A tryptophan in one of the target's loops is the landmark of this site, and side chains from both helices of the starting binder gathered around it. The target was a bacterial YubB ferredoxin-like domain-containing protein, and the design was a minibinder of 67 residues.

Here is the target: MKYCFVEFQVDDSKIFNALCKVFNEIKKDKDNNSWRNEEDWLIFFDRKALSHFWWPSEEEETEHFRRWFATPVEQRWTDPSLETPWDFYSMFDAFQNGEYQLIACRMVSTNRARLEFEPFSYPYGGTGAIQALVESFDFVIIAEDDGIEYTKFNL

And here is the starting design: REVADKLQEYLRNRYGLQRMLKKAIEAADNGEDPIENLEIAIETTEKLIDLKESFVIYLKMELKKRQ

Co-folded model of the target and the binder:
Amino acid sequence: MKYCFVEFQVDDSKIFNALCKVFNEIKKDKDNNSWRNEEDWLIFFDRKALSHFWWPSEEEETEHFRRWFATPVEQRWTDPSLETPWDFYSMFDAFQNGEYQLIACRMVSTNRARLEFEPFSYPYGGTGAIQALVESFDFVIIAEDDGIEYTKFNL
Amino acid sequence: REVADKLQEYLRNRYGLQRMLKKAIEAADNGEDPIENLEIAIETTEKLIDLKESFVIYLKMELKKRQ
């Protein structure tokens, strides 16, 4: 059986093992539908990994949504200045609500790995949280296959 | 795909607003400026409605392009 995946380059096996550790903890909570407190996820991420996420102050978050809703609806979806990285805690909400099963975090060659998943249905919510998790460990995503389309990423 | 990328953007904003709503409700339940925090919760809920309507408009635009 062939699973859907997000495929990435691995240049450090120690960092890959750290990614796999948090992946398996997310899979555990998701499979059991029993989610730990959101702050409990911080221990799996070092300071560099945490820096990949958006950590808005209350004021910054309010201003982001003020700008978003002040932008005409026809333009909101194309204005790159409105884009933000994932909020750390929102990434875990996306994992919780994603309509897919997390399968495995595994090496597929000497320098490539996959996070494997299997959608329950389509649309399944996309791979945004999976990509954010992989990228937070400084791995470069090179491809994804969601069962409908194989997409090769530019390096 | 571009539509899938916009779903991710929608989800990022939705989860952000949902967190704001949760915090406002918890503050009000704890007696922390309850009128102000309930007003924030109302505004945040209205923004969640607007977000969903905005995404429907985007999807209709994408459908029209393919017709």
């Amino acid at each position: 059986m062939k699973y859907c995946f997000v495929e990435f380059q691995v240049d450090d096996s120690k960092i890959f093992n750290a990614l796999c550790k948090v992946f398996n903890e997310i899979k555990k909570d998701k499979d059991n539908n029993s989610w730990r407190n959101e702050e409990d996820w911080l221990i799996f991420f070092d300071r560099k990994a945490l820096s990949h996420f958006w950590w808005p102050s209350e004021e910054e978050e309010t201003e982001h949504f003020r700008r978003w809703f002040a932008t005409p609806v026809e333009q909101r979806w194309t204005d790159p200045s409105l884009e933000t990285p994932w909020d750390f805690y929102s990434m875990f909400d996306a994992f919780q609500n994603g309509e897919y099963q997390l399968i495995a975090c595994r090496m597929v060659s000497t320098n490539r790995a996959r996070l494997e998943f299997e959608p329950f249905s389509y649309p399944y919510g996309g791979t945004g949280a999976i990509q954010a998790l992989v990228e937070s460990f400084d791995f470069v995503i090179i491809a994804e296959d969601d069962g409908i389309e194989y997409t090769k990423f530019n390096l | 795909r571009e539509v899938a990328d916009k779903l991710q953007e929608y989800l990022r904003n939705r989860y952000g607003l949902q967190r704001m709503l949760k915090k406002a409700i918890e503050a009000a339940d704890n007696g922390e400026d309850p009128i102000e925090n309930l007003e924030i919760a109302i505004e945040t809920t209205e923004k969640l409605i607007d977000l969903k309507e905005s995404f429907v408009i985007y999807l209709k635009m994408e459908l029209k392009k393919r017709q």

All the structures were computed, as was every verdict on whether a swap helped, hurt or preserved binding; nothing was measured.

At the outset, that tryptophan, Trp77, lay against binder residues Lys6, Glu9 and Tyr10 from the first helix, and Ser54, Phe55 and Tyr58 from the second. Nearby, the target's Phe65, Trp68 and Phe69 formed an aromatic patch. The binder's first helix also reached target Trp86 and a glycine-rich stretch from Gly125 to Gly128. Each variant was built on the best design so far, which I'll call the current lead, and compared with it.

The first swap, glycine 16 to glutamine in the binder's first helix, performed about as well as the starting design in silico. The glycine had only grazed the target's Glu61, Phe65 and Ser90, whereas the glutamine rested against Phe65. There was apparently room for a side chain, but that contact brought no clear benefit, and the glycine stayed.

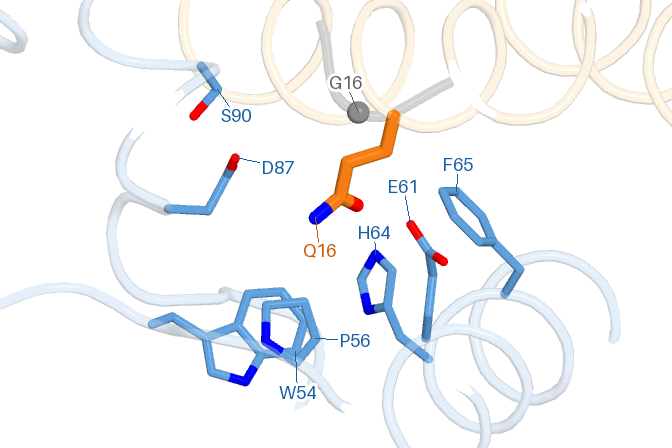
Glycine 16 to glutamine, with the old residue in gray, the new side chain in orange, and target residues including Glu61, Phe65 and Ser90 in blue. Each close-up shows one of several predicted models, with close polar atoms joined by dashes; only those that persist from model to model count as bonds in the text.

Glutamine 8 to glutamate together with tyrosine 15 to tryptophan, both in the first helix, underperformed in silico. In the current lead, Gln8 touched target Gly128, and Tyr15 lay across the target's Trp86, Ser90, Asp93, Ala94 and Asn97. The variant could not be placed reliably on the target, so there were no new contacts to inspect. The added negative charge, the larger ring or both may have been responsible, and neither swap was kept.

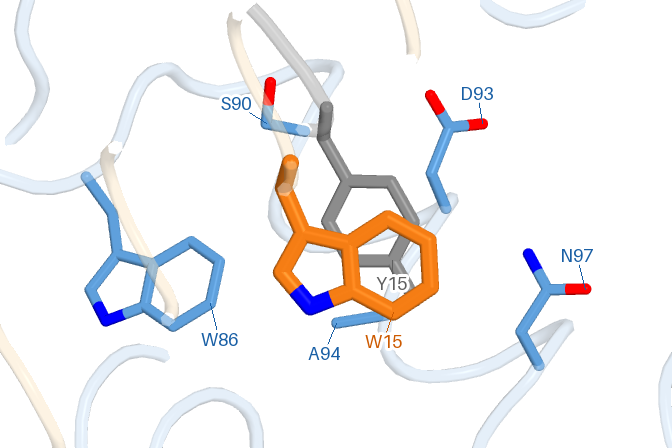
Tyrosine 15 to tryptophan, beside target Trp86, Ser90, Asp93, Ala94 and Asn97.

In the second helix, phenylalanine 55 to leucine made little difference to predicted binding. Both side chains leaned on target Trp77, suggesting that an aliphatic group could stand in for the ring. Elsewhere, the binder's Gln8 reached target Trp86, and its Tyr15 gave up target Ala94 while gaining contact with Tyr89 and a hydrogen bond to Glu38. Against that, binder Arg12 lost its hydrogen bond to the target's Thr84 backbone, and binder Arg19 lost its salt bridge to Glu38. The phenylalanine remained.

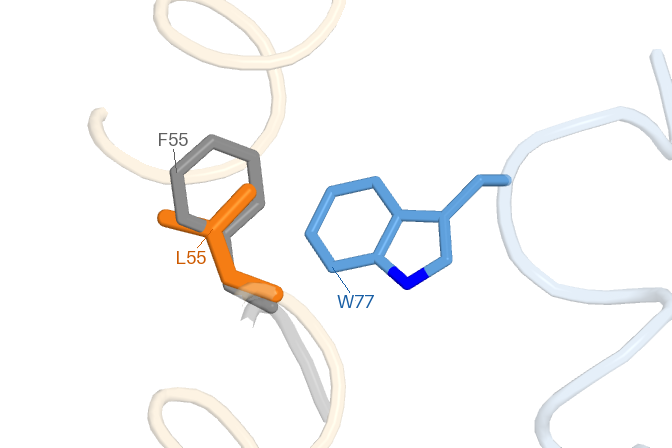
Phenylalanine 55 to leucine, next to target Trp77.

A variant combining lysine 47 to glutamine with tyrosine 58 to methionine outperformed the current lead in silico. Both positions, in the second helix, kept their target partners: Phe69 for position 47 and Trp77 for position 58. Glutamine removed a charge beside a hydrophobic ring, and methionine offered a flexible, sulfur-containing chain of a kind that often sits well against tryptophan. This comparison alone could not divide the credit. Both swaps were carried forward.

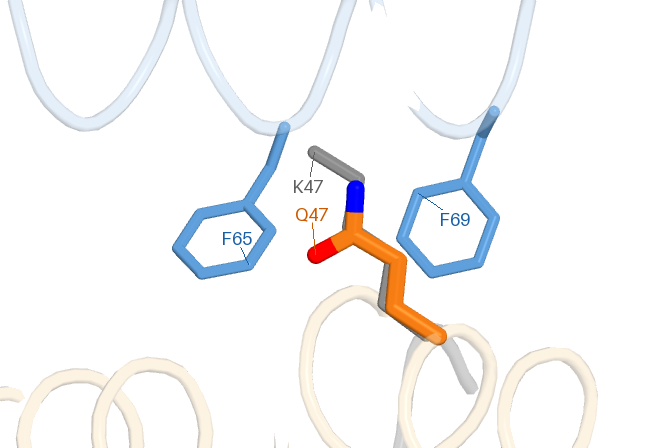
Lysine 47 to glutamine, with target Phe65 and Phe69.

With glycine 16 to tyrosine, the design underperformed in silico. Where the glycine had made only glancing contact with target Glu61, Phe65 and Ser90, the tyrosine variant yielded no dependable model of the complex. A large, rigid ring may have been too much for that space, although no trustworthy structure could confirm this. The swap was dropped.

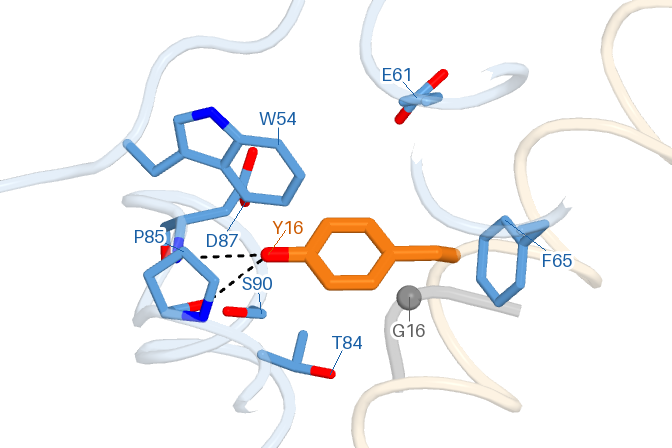
Glycine 16 to tyrosine, among target residues including Trp54, Glu61, Phe65 and Asp87.

Lysine 6 to tyrosine, early in the first helix, came out roughly level with the current lead in silico. The lysine had rested on target Trp77, and the tyrosine did so too while extending to Thr78. Trading a charged chain for a ring widened the contact without a clear predicted gain, so the lysine was retained.

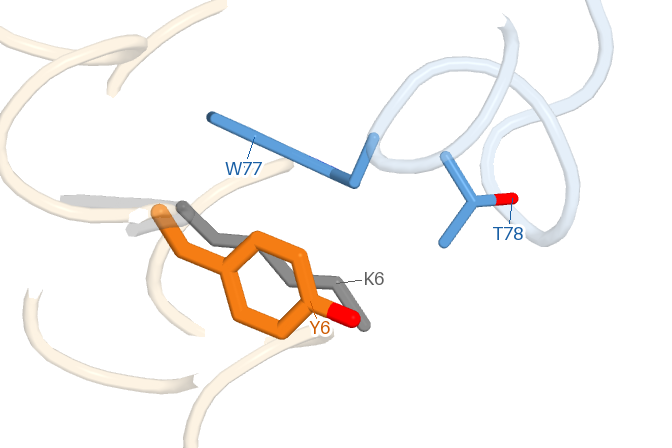
Lysine 6 to tyrosine, alongside target Trp77 and Thr78.

Next came glutamine 8 to asparagine, which outperformed the current lead in silico. By this stage, the binder's Gln8 was hydrogen bonded to the backbone of target Gly128. Asparagine kept that bond and also nestled against the glycine, while binder Arg12 gained contact with target Thr84. Glycine leaves the backbone accessible, and an amide on a shorter stalk plausibly fitted it more snugly. Asn8 was adopted.

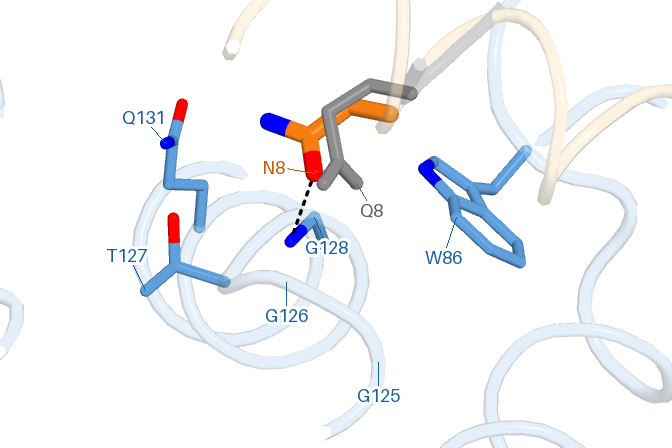
Glutamine 8 to asparagine, near target Gly125, Gly126, Thr127 and Gly128.

The variant carrying aspartate 50 to glutamate, in the second helix, outperformed the current lead in silico and replaced it. Old and new side chains both lay against target Phe69. In the starting design the aspartate had also formed a salt bridge with target Arg76, but that was already absent before this swap, and glutamate did not restore it. Glutamate generally suits a helix better than aspartate, which may have helped, but the contacts did not explain the gain.

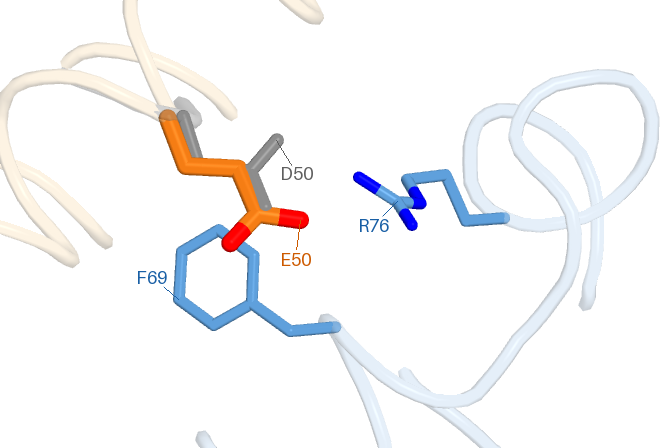
Aspartate 50 to glutamate, with target Phe69 and Arg76.

Leucine 17 to methionine, in the first helix, underperformed by a wide margin in silico. Methionine touched the same target rings as leucine, Phe65 and Phe69. The visible difference was on the binder's other helix, where Leu51 lost target Phe69 and picked up Trp77. Perhaps the branched leucine organized this hydrophobic cluster in a way that a linear chain could not, though that was a modest rearrangement for so large a drop. The leucine stayed.

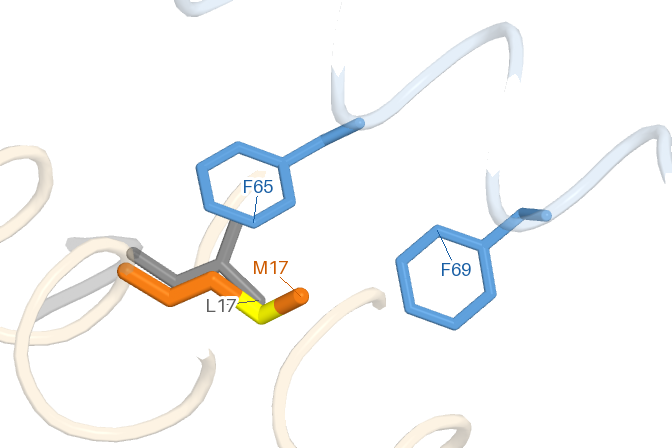
Leucine 17 to methionine, beside target Phe65 and Phe69.

At the binder's amino terminus, just ahead of the first helix, arginine 1 to histidine left predicted binding essentially unchanged. Arginine had touched Thr151 on a target strand, and histidine added a hydrogen bond to that contact. A bond at a chain end may gain little over a bond to water, which could account for the tie. The swap was not taken up.

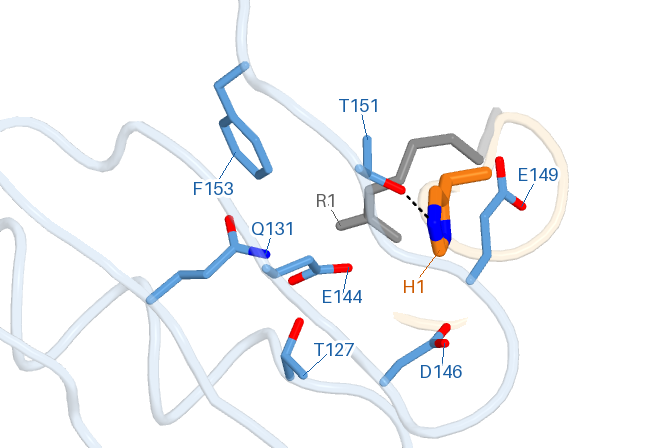
Arginine 1 to histidine, with target residues including Glu144, Thr151 and Phe153.

Serine 54 to asparagine, in the second helix, underperformed heavily in silico. The serine had been tucked against target Trp68 and Trp77, hydrogen bonding to Arg76 and Trp77, with its own backbone also bonded to Trp77. Asparagine touched the target's Val73, Arg76 and Trp77 and kept a bond to Arg76, but lost the Trp68 contact and the bonds to Trp77. Being polar was apparently insufficient, and the variant was set aside.

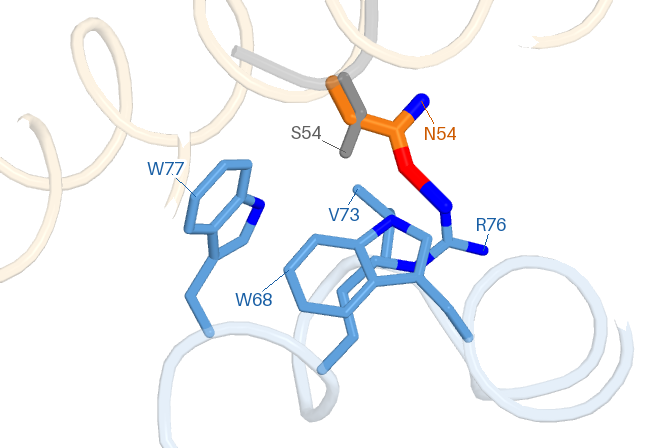
Serine 54 to asparagine, amid target Trp68, Val73, Arg76 and Trp77.

At the same position, serine 54 to methionine also fell far below the current lead in silico. Methionine lay against target Val73 and Arg76, touching neither tryptophan and making none of the serine's hydrogen bonds. The longer, nonpolar chain seemed unable either to occupy the serine's niche or to satisfy its partners, and it was discarded.

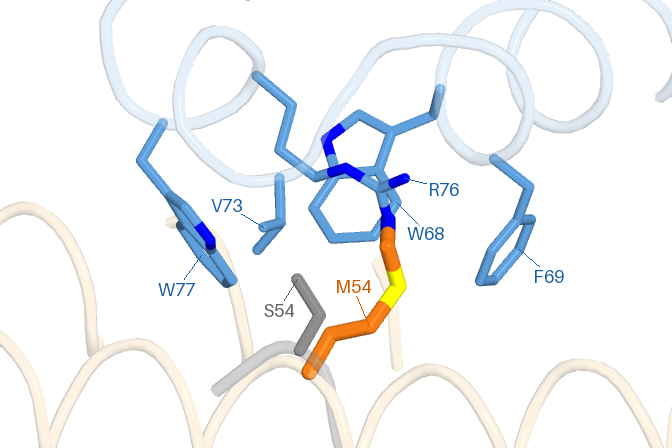
Serine 54 to methionine, with target Trp68, Phe69, Val73, Arg76 and Trp77.

When the swap was serine 54 to tryptophan, the design again underperformed severely in silico. The big ring reached target Trp68, Val73, Arg76 and Trp77, and even hydrogen bonded to the Val73 backbone. Yet the serine's bonds were gone, and the binder's Tyr10 and Phe55 both lost their hold on Trp77. The added bulk probably disturbed the whole arrangement around that residue. Serine kept its place.

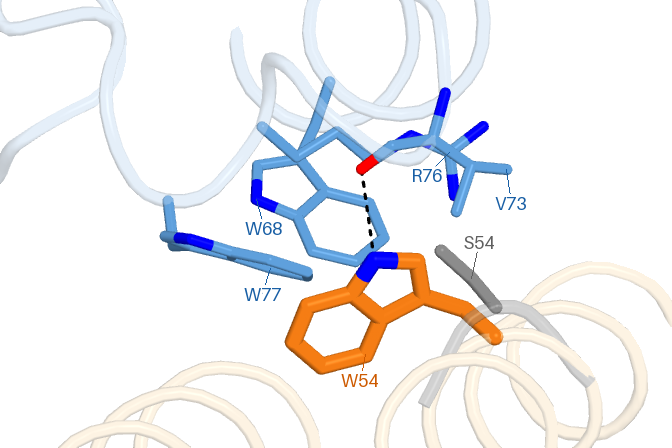
Serine 54 to tryptophan, among target Trp68, Val73, Arg76 and Trp77.

Methionine 58 to tyrosine, a return to the starting residue, underperformed in silico. Either side chain rested on target Trp77, and with tyrosine present binder Leu51 touched it as well, so the contacts offered no clear explanation. This variant did, however, isolate half of the earlier double swap. Methionine was favored in its own right, at least in this background, and was kept. The contribution of binder Gln47 remained unknown.

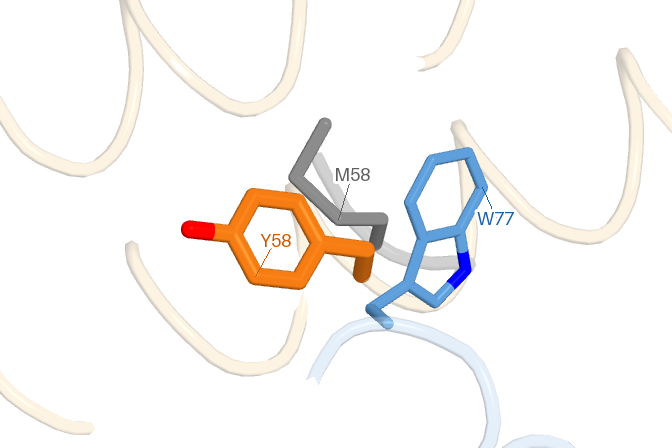
Methionine 58 to tyrosine, next to target Trp77.

For leucine 51 to phenylalanine, in the second helix, the result was a steep underperformance in silico. Leucine had sat against target Trp68 and Phe69, and phenylalanine kept both while adding Trp77. Its neighbors lost contacts, however: binder Leu17 came off Phe69, and binder Ser54 lost its hydrogen bond to target Arg76 and its close fit against Trp77. The larger ring likely crowded an already well-filled region, and the leucine was retained.

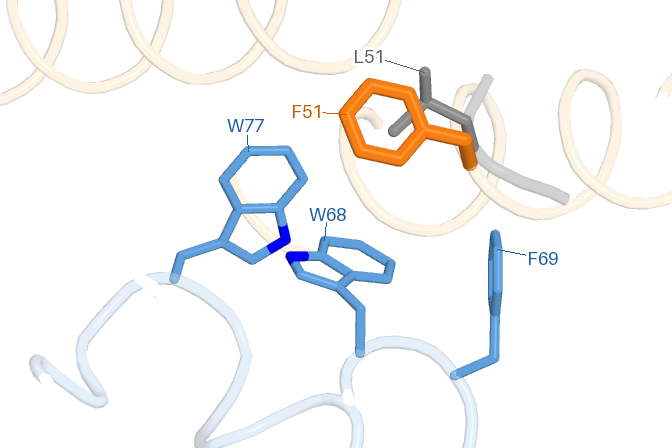
Leucine 51 to phenylalanine, beside target Trp68, Phe69 and Trp77.

Back in the first helix, leucine 11 to glutamine outperformed the current lead in silico. Each residue touched target Gly125 and no new hydrogen bond appeared, so the contacts left the reason open. One possibility is that a polar amide was more comfortable than a greasy side chain beside the backbone of a glycine-rich loop. Gln11 was carried forward.

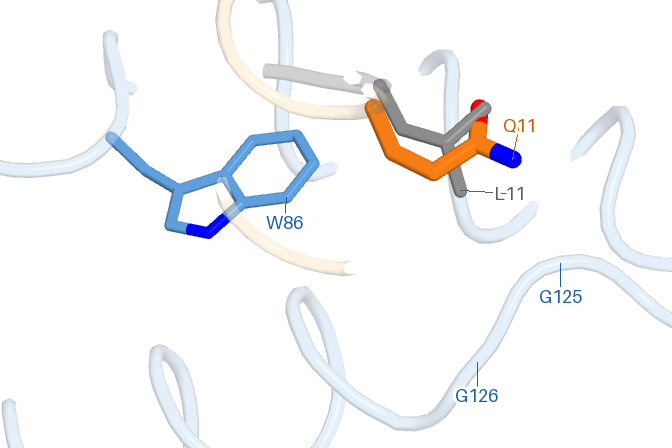
Leucine 11 to glutamine, near target Trp86, Gly125 and Gly126.

Pairing glutamine 47 to valine with serine 54 to lysine gave a variant that greatly underperformed in silico. In the current lead, Gln47 met target Phe69, and Ser54 held its bonds to target Arg76 and Trp77. No credible bound arrangement emerged for the variant. The other replacements of the serine made the long, charged lysine the natural suspect, but valine, a poor helix former, could have contributed. Neither was kept.

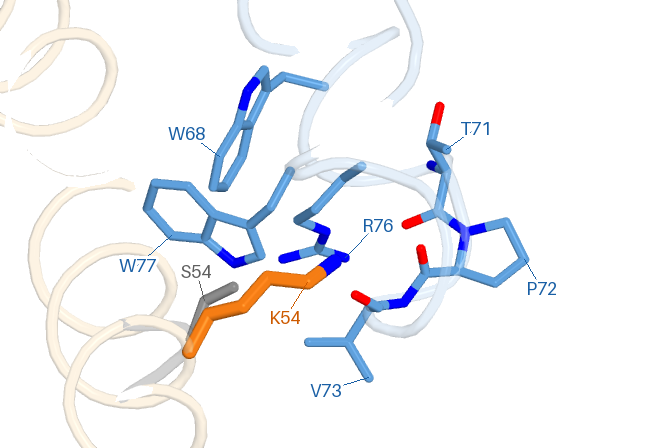
Serine 54 to lysine, laid onto the earlier design's pose, with target residues including Trp68, Val73, Arg76 and Trp77.

Glycine 16 to glutamine was then tried again, and this time it outperformed the current lead in silico and was kept. The glycine had still only skimmed target Glu61, Phe65 and Ser90. The glutamine now settled against the target's Trp54, Phe65 and Asp87 and hydrogen bonded to Glu61 and Asp87, whose carboxylates are natural partners for an amide. In the starting background, the same side chain had found only Phe65. The intervening swaps may have subtly changed how the helix sat, a reminder that a swap's value can depend on the rest of the sequence.

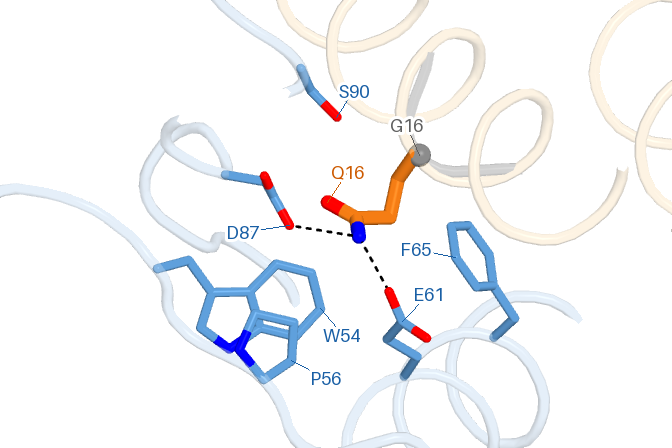
Glycine 16 to glutamine, with target residues including Trp54, Glu61, Phe65 and Asp87.

That variant was the best overall. It carried Asn8, Gln11, Gln16, Gln47, Glu50 and Met58, had a confidently predicted interface, and far outperformed the starting design in silico.

Here is its sequence: REVADKLNEYQRNRYQLQRMLKKAIEAADNGEDPIENLEIAIETTEQLIELKESFVIMLKMELKKRQ

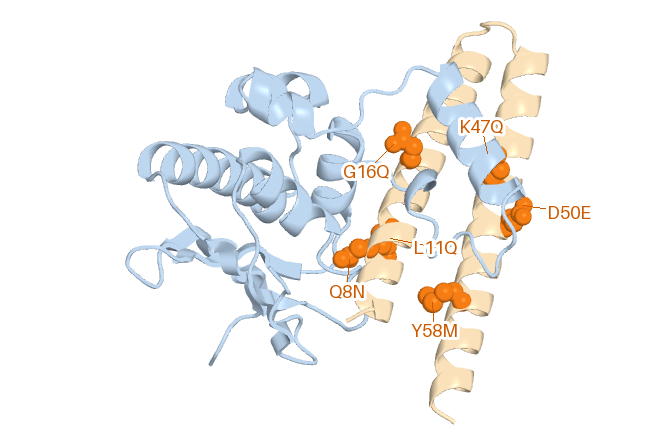
The whole final complex, with the target in pale blue, the binder in pale orange, and side chains that differ from the start as orange spheres.

So what did this target want from a binder? Around its Trp77, the predictions favored a small hydrogen-bonding serine at binder position 54 and methionine over tyrosine at 58, supported by the binder's Glu9 and Tyr10. On the target's aromatic patch they favored leucines at binder positions 17 and 51, with glutamate over aspartate at 50. Along the first helix they favored neutral amides: asparagine at 8 and glutamine at 11 against the glycine-rich stretch, and glutamine at 16 once it could reach target Glu61 and Asp87. The binder's Arg12 and Tyr15 covered target Trp86, and its Arg19 paired with target Glu38 and Asp93, though none of those three was varied alone.

Binder positions 1, 6 and 55 tolerated the alternatives tried. What the predictions disfavored was every larger residue tried at 54, an aromatic ring at 16 or 51, and methionine at 17. Above all, they argued against gaining new contacts at the expense of the close fit and hydrogen bonds around the target's Trp77.